Designing a minibinder against a DUF2528 domain-containing protein

The starting design was a helical minibinder of 73 residues. It sat with a loop and parts of the surrounding helices against its target, a DUF2528 domain-containing protein from Gammaproteobacteria.

Target sequence: MSDSTATENAIKRYIVKDTWKDFEVTLEVDHSILTEERATMINEFWMDHDDRLDQENGNVVRAVIRLAGTSLINTFLDGGASFSDTSTGDYVSSSFHDEEGWGGTIAGSAYGWCGIRVIAADVEQPSFDDVALVEVAL

Starting binder sequence: SSIIDRMTARELARFFHNNAQLLPISAMGVILRRLEELGVSVEEFRRLLVERFGERAGEKFMKAVEDYRKRLQ

Computed backbone of the complex, before any changes:
Amino acid sequence: MSDSTATENAIKRYIVKDTWKDFEVTLEVDHSILTEERATMINEFWMDHDDRLDQENGNVVRAVIRLAGTSLINTFLDGGASFSDTSTGDYVSSSFHDEEGWGGTIAGSAYGWCGIRVIAADVEQPSFDDVALVEVAL
Amino acid sequence: SSIIDRMTARELARFFHNNAQLLPISAMGVILRRLEELGVSVEEFRRLLVERFGERAGEKFMKAVEDYRKRLQ
């Protein structure tokens, strides 16, 4: 008997948020694609894999989701990003999938090889009007 | 052109400490080559990391070196 309920329950959403700034990305993960095996392959491509795993109490899938959000926030700091529309999210997801270590795009799939889709982001670069000049003593 | 090519040992220590989790293991080859150009041993760099960022920072660096060297085998 095919169990379509298991497939629907495999999709979950996460927010990866910077603890000091109001930077965040919203990710949607297909856990039928981002298995422990695939997450291990991703995690071990990057340095500090044992530390990431320890910080997530041995949950490599969570470690990889958190890493994806960290990578996206860092990418967005260069030019800023603020979106929640599907079109922008799909473009960003495709770009992310094509970065080294994430397994690439898959035709007809918003989740790519890694099973991670970017839904929204709020990572704003400061502008001139967001900063102030303060003189300090020598 | 890699920004690592222009870093002092102190800048490289800050760069590694802040960014290691977003570096592929293969990037250790570039880092070790730069340390060699600077005349800084792996042990000296470990001590620099420990001095500035604590014992765990040194441990993470040595683990990354070990993982890289295993990958070369």

The binder's loop ran from Gln21, beside target Arg52, to Pro24, against target Phe45 and Trp46. Binder Leu23 and Ile25 made backbone hydrogen bonds with target Met47 and Phe45, respectively, and joined binder Phe16, Met28 and Ala64 in packing around Met47. From the binder's fourth helix, Arg56 and Lys60 formed salt bridges with target Asp51, and Lys63 with target Asp50.

All structures, and the effect of every mutation, were inferred by computation rather than measured.

The first variant changed binder Pro24 to Leu, where the proline had rested on target Phe45 and Trp46. The prediction was that this left the binder holding the target less tightly. Leucine kept those contacts and also reached target Glu100, so the cost may have lain in losing proline's restraint on the loop.

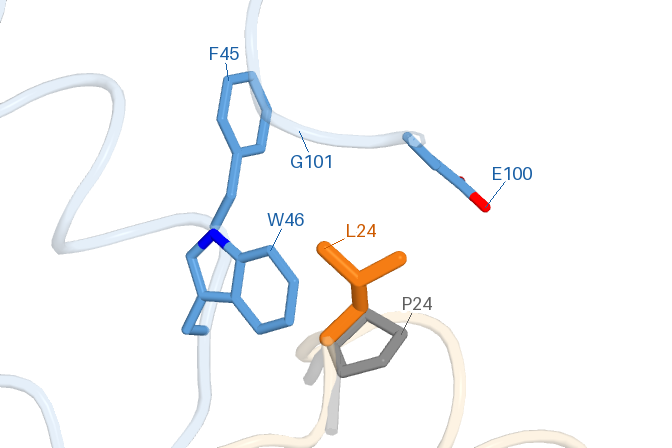
Binder Pro24 to Leu near target Phe45, Trp46 and Glu100, with the old side chain gray, the new one orange and target residues blue. Only one of the repeated predictions is pictured each time, with dashes for its possible hydrogen bonds; the description keeps to bonds found in a majority of the models.

Binder Leu23 to Trp and Pro24 to Val together altered the residues lying on target Met47 and on Phe45 and Trp46. This variant's predicted affinity decreased sharply. It could not be placed reliably on the target, and neither mutation could be blamed alone.

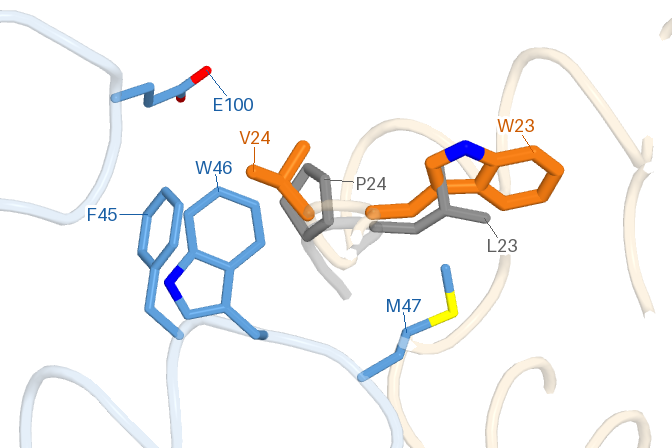
Binder Leu23 to Trp and Pro24 to Val, with target Phe45, Trp46 and Met47.

In the binder's first helix, Phe16 to Val replaced a ring that lay against target Met47. It yielded a binder expected to grip about as firmly as the starting design. Valine made no lasting contact, but binder Ala20 now met Met47, and binder Gln21 gained hydrogen bonds to target Asp51 and Arg52, perhaps in compensation.

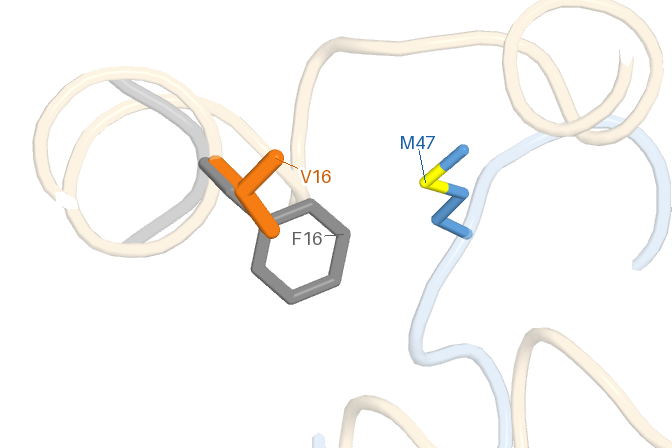
Binder Phe16 to Val, with target Met47.

Binder Leu23 to Pro changed a residue that met target Met47 through both side chain and backbone. Under this mutation, the modelled interface became far weaker. No dependable pose emerged. Proline lacks a backbone amide hydrogen and restricts the chain's shape, so it probably disrupted the backbone pairing.

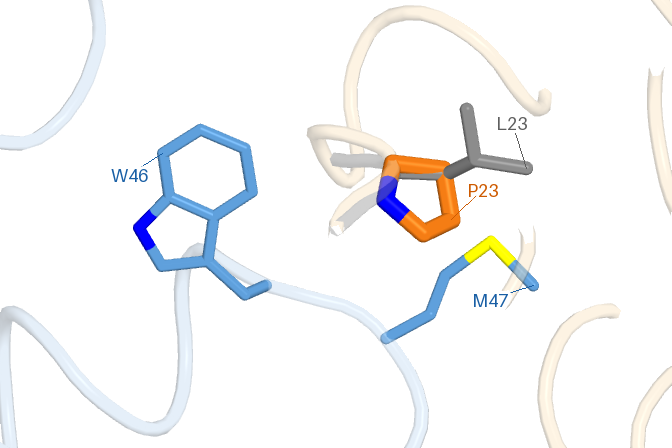
Binder Leu23 to Pro, with target Trp46 and Met47.

In the binder's second helix, Ala27 to Asn enlarged a residue that only grazed target Met47. This was predicted to leave binding about as tight. Asparagine stayed just as peripheral, which likely explained the tolerance, although binder Asp67 gained a hydrogen bond to target His49.

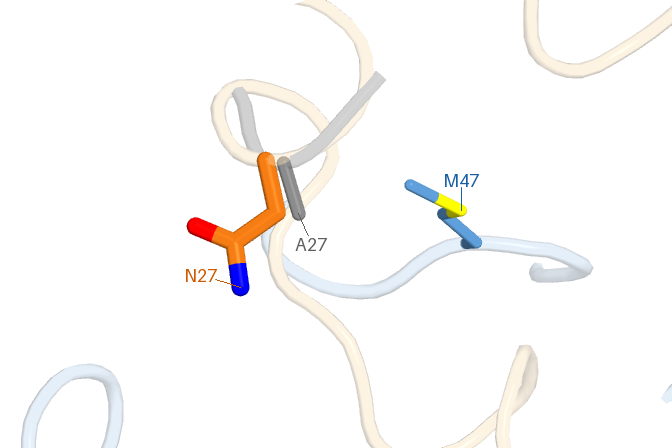
Binder Ala27 to Asn, with target Met47.

Binder Leu22 to Asp put a charge where leucine had leaned on Thr70, Ser71 and Asn74 of a target helix. The variant's computed affinity fell steeply. Its placement was uncertain, but aspartate offers little nonpolar surface and is costly to remove from water, so it probably could not replace leucine's packing.

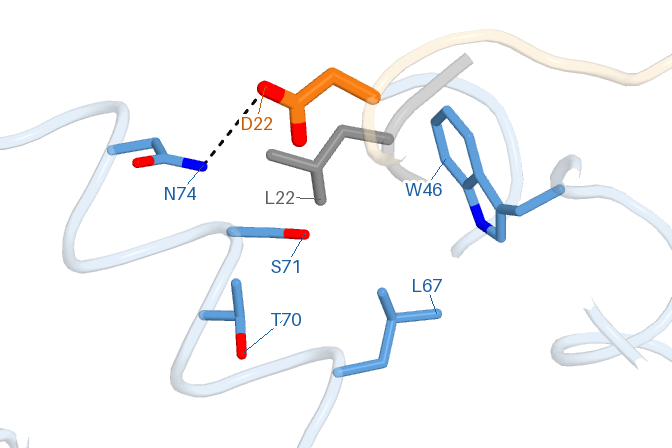
Binder Leu22 to Asp, with target Trp46, Leu67, Thr70, Ser71 and Asn74.

The next variant paired binder Leu23 to Trp, at target Met47, with Asp67 to His, where the aspartate had brushed target His49. The pair yielded a binder predicted to grip about as firmly as the best design so far. Tryptophan kept leucine's backbone bond and packing, while histidine lay against target Glu44 and His49 and hydrogen-bonded to the Glu44 backbone. Binder Ile25 shifted from target Met47 to Phe45, and binder Gln21 and Leu22 lost their bond to target Arg52 and packing on Ser71, respectively. Gains and losses may have cancelled.

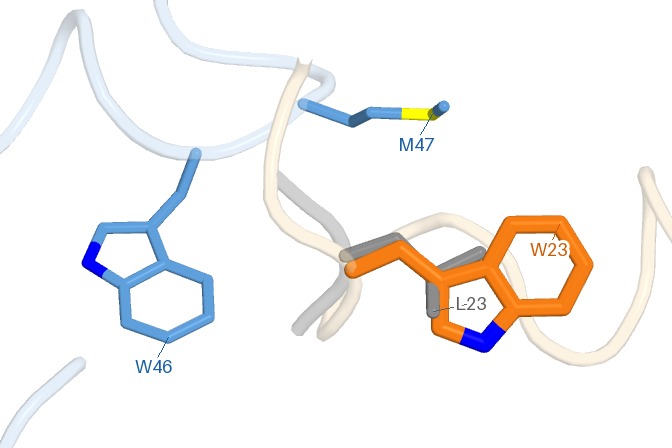
Binder Leu23 to Trp, with target Trp46 and Met47.

Binder Gln21 to Arg changed the loop residue that made a backbone hydrogen bond with target Arg52. With this mutation, the interface was expected to weaken. Arginine packed against target Asp48 and formed salt bridges with Asp48 and Asp51, favorable-looking contacts that did not explain the decline.

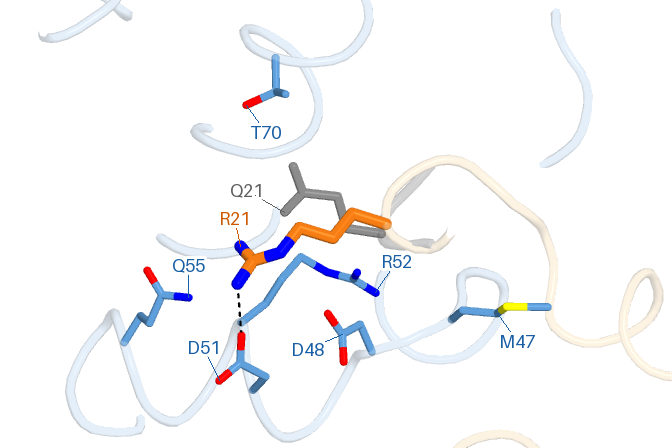
Binder Gln21 to Arg, with target Asp48, Asp51 and Arg52.

Binder Lys60 to Ile removed a lysine that lay along target Asp48 and Asp51 and paired with the latter's charge. By prediction, this left the binder less tightly bound. No trustworthy pose was found, though a nonpolar, branched side chain would plausibly suit this acidic patch less well.

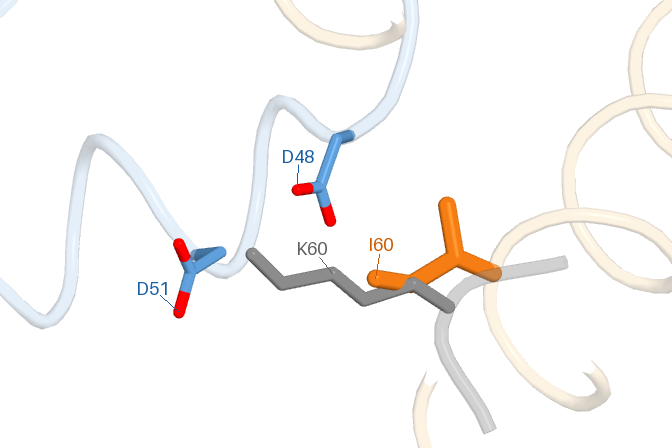
Binder Lys60 to Ile, with target Asp48 and Asp51.

Binder Phe16 to Tyr added a hydroxyl to the ring touching target Met47. The variant's predicted affinity was roughly maintained. Tyrosine kept that contact, while binder Gln21 picked up contacts with target Asp51 and Arg52, and binder Asp67 with target His49. Taken with the valine result, this suggested a permissive position.

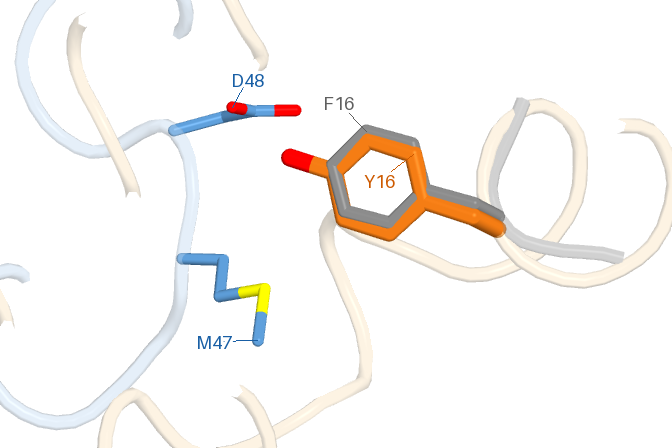
Binder Phe16 to Tyr, with target Met47 and Asp48.

The starting design was still the best so far when binder Ala20 to Val enlarged a loop residue that had scarcely reached target Met47 and Asp48. It yielded a binder predicted to grip far more firmly, and was carried forward. Valine settled against Met47, and binder Gln21 gained hydrogen bonds to target Asp48, Asp51 and Arg52. The added methyl groups probably filled space beside the methionine and steadied the neighboring glutamine.

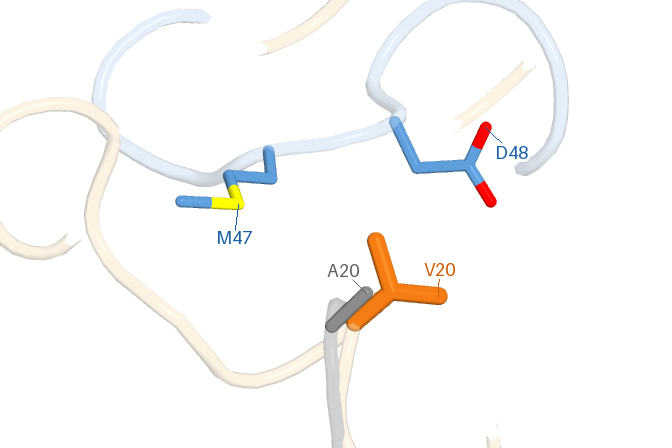
Binder Ala20 to Val, with target Met47 and Asp48.

On this new background, binder Ile25 to Tyr and Ala64 to Phe put rings at positions flanking target Met47. Under these mutations, the computed interface became weaker. Tyrosine kept the backbone bond to target Phe45 and touched Trp46, Met47 and His49, while phenylalanine touched target Met47 and Asp48. Binder Lys60, however, lost its salt bridge to target Asp51, perhaps because the combined bulk displaced the fourth helix.

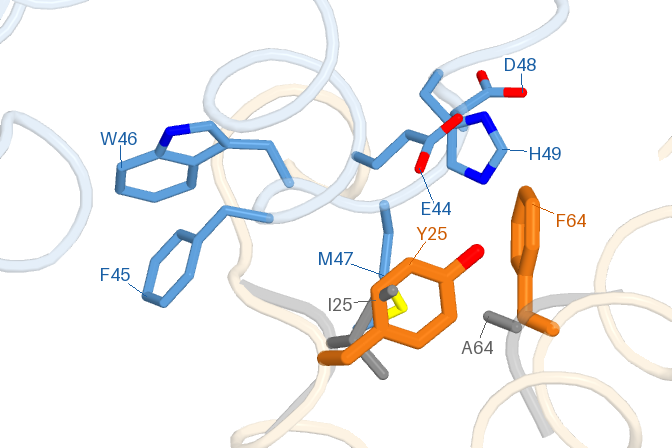
Binder Ile25 to Tyr and Ala64 to Phe, with target Glu44 through His49.

Binder Met28 to Arg placed a charge on a second-helix residue that packed against target Met47. This was expected to leave binding less tight. Arginine still met Met47, and binder Ile25 gained packing on target Phe45, but binder Ala64 lost its Met47 contact. A long, charged side chain may have unsettled the nonpolar cluster.

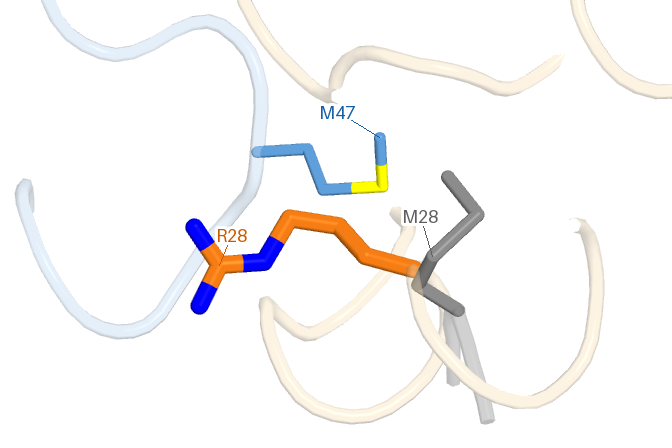
Binder Met28 to Arg, with target Met47.

Binder Leu23 to Phe and Met28 to Ala enlarged one neighbor of target Met47 and shrank another. The variant's modelled affinity stayed about level, and it was not kept. Phenylalanine preserved the backbone bond and packing, whereas alanine hardly reached Met47. Either Met28's contact was dispensable or the ring made up for it.

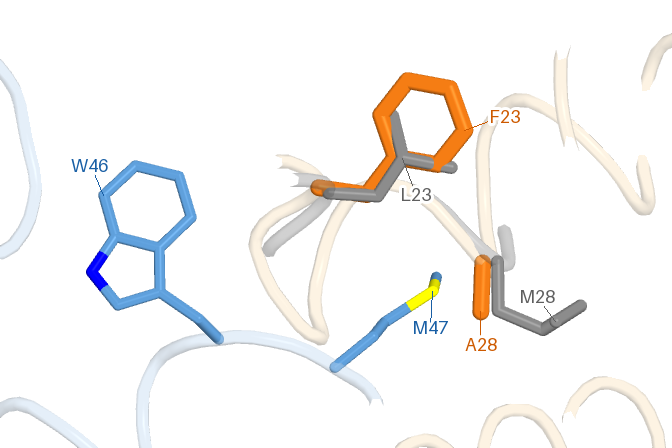
Binder Leu23 to Phe and Met28 to Ala, with target Trp46 and Met47.

Binder Ile31 to Val came with Lys63 to Arg. In the best design so far, the isoleucine only skimmed target Met47, and the lysine target His49 and Asp50. The pair yielded a binder predicted to grip less firmly. Valine had no persistent contact and arginine merely brushed Asp50, small differences that left the result unexplained.

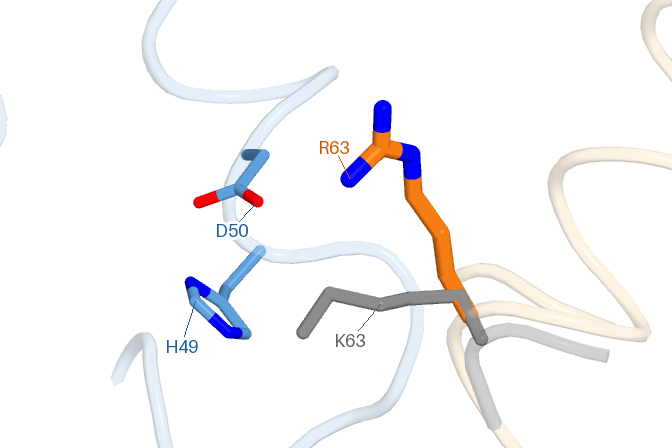
Binder Lys63 to Arg, with target His49 and Asp50.

Binder Leu23 to Val and Pro24 to Leu changed the stretch of loop covering target Phe45, Trp46 and Met47. With these mutations, the predicted interface became much weaker. The binder had no reliable placement. Pro24 to Leu had been unfavorable alone in the starting design, and the shorter valine may have compounded the disturbance.

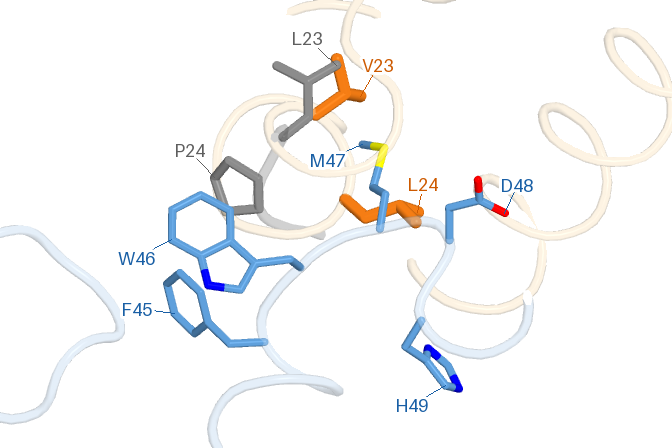
Binder Leu23 to Val and Pro24 to Leu, laid onto the earlier design's pose, with target Phe45 through His49.

Binder Ile25 to Val and Met28 to Ala trimmed second-helix residues that both touched target Met47, with Ile25 also bonded to the backbone of target Phe45. Together they were predicted to leave the binder more tightly bound, and both were carried forward. Valine kept the backbone bond but no longer packed against Met47, which alanine only grazed. Less bulk may have let the helix sit more comfortably, but neither mutation was tested alone.

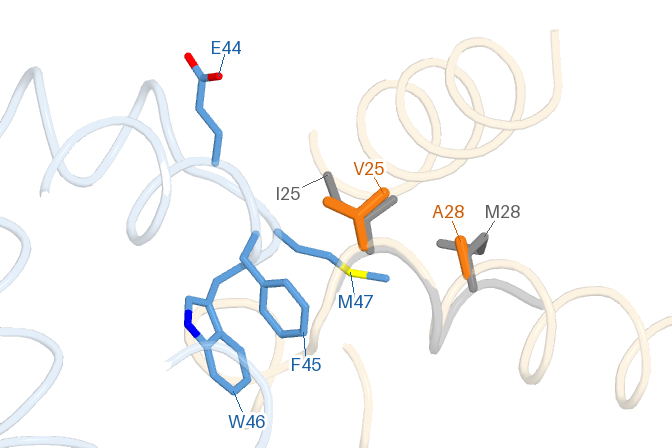
Binder Ile25 to Val and Met28 to Ala, with target Glu44 through Met47.

Binder Gln21 to Pro replaced a glutamine that by now hydrogen-bonded to target Asp48, Asp51 and Arg52 and lay against Asp48 and Arg52. The variant's computed affinity decreased. Only the backbone bond with Arg52 survived, suggesting that glutamine's polar side chain had been contributing.

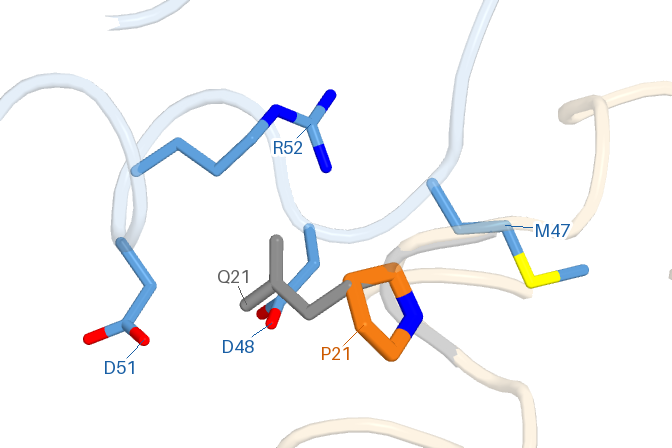
Binder Gln21 to Pro, with target Asp48, Asp51 and Arg52.

The best design overall carried Ala20 to Val, Ile25 to Val and Met28 to Ala. Its interface was modelled with confidence, and it was predicted to bind far more tightly than the start.

Final binder sequence: SSIIDRMTARELARFFHNNVQLLPVSAAGVILRRLEELGVSVEEFRRLLVERFGERAGEKFMKAVEDYRKRLQ

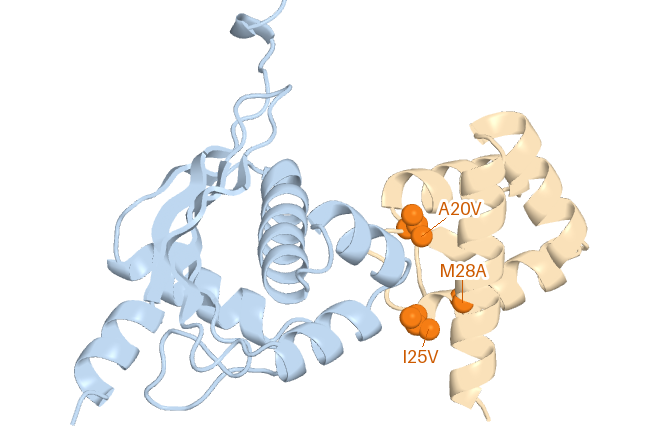
The final complex, with the target pale blue, the binder pale orange and the side chains that differ from the start as orange spheres.

The predictions favored a binder that surrounded target Met47 with modestly sized nonpolar side chains at Val20, Leu23 and Ala64, and paired its backbone with target Met47 and Phe45 at positions 23 and 25. Val20 gave the clearest single gain. Elsewhere in the loop, they favored glutamine at 21 for hydrogen bonds to target Asp48, Asp51 and Arg52, leucine at 22 against the target helix, and proline at 24 on target Phe45 and Trp46. Binder Lys60 supplied a positive charge for target Asp48 and Asp51, while binder Arg71, never varied, bonded to the backbone of target Glu44.

Binder positions 16 and 27 tolerated the changes tried, position 23 accepted aromatic rings in some combinations, and smaller residues at 25 and 28 were favored as a pair. The predictions argued against proline at 21 or 23, arginine at 21 or 28, aspartate at 22, rings at both 25 and 64, Val31 together with Arg63, and giving up Pro24 or Lys60.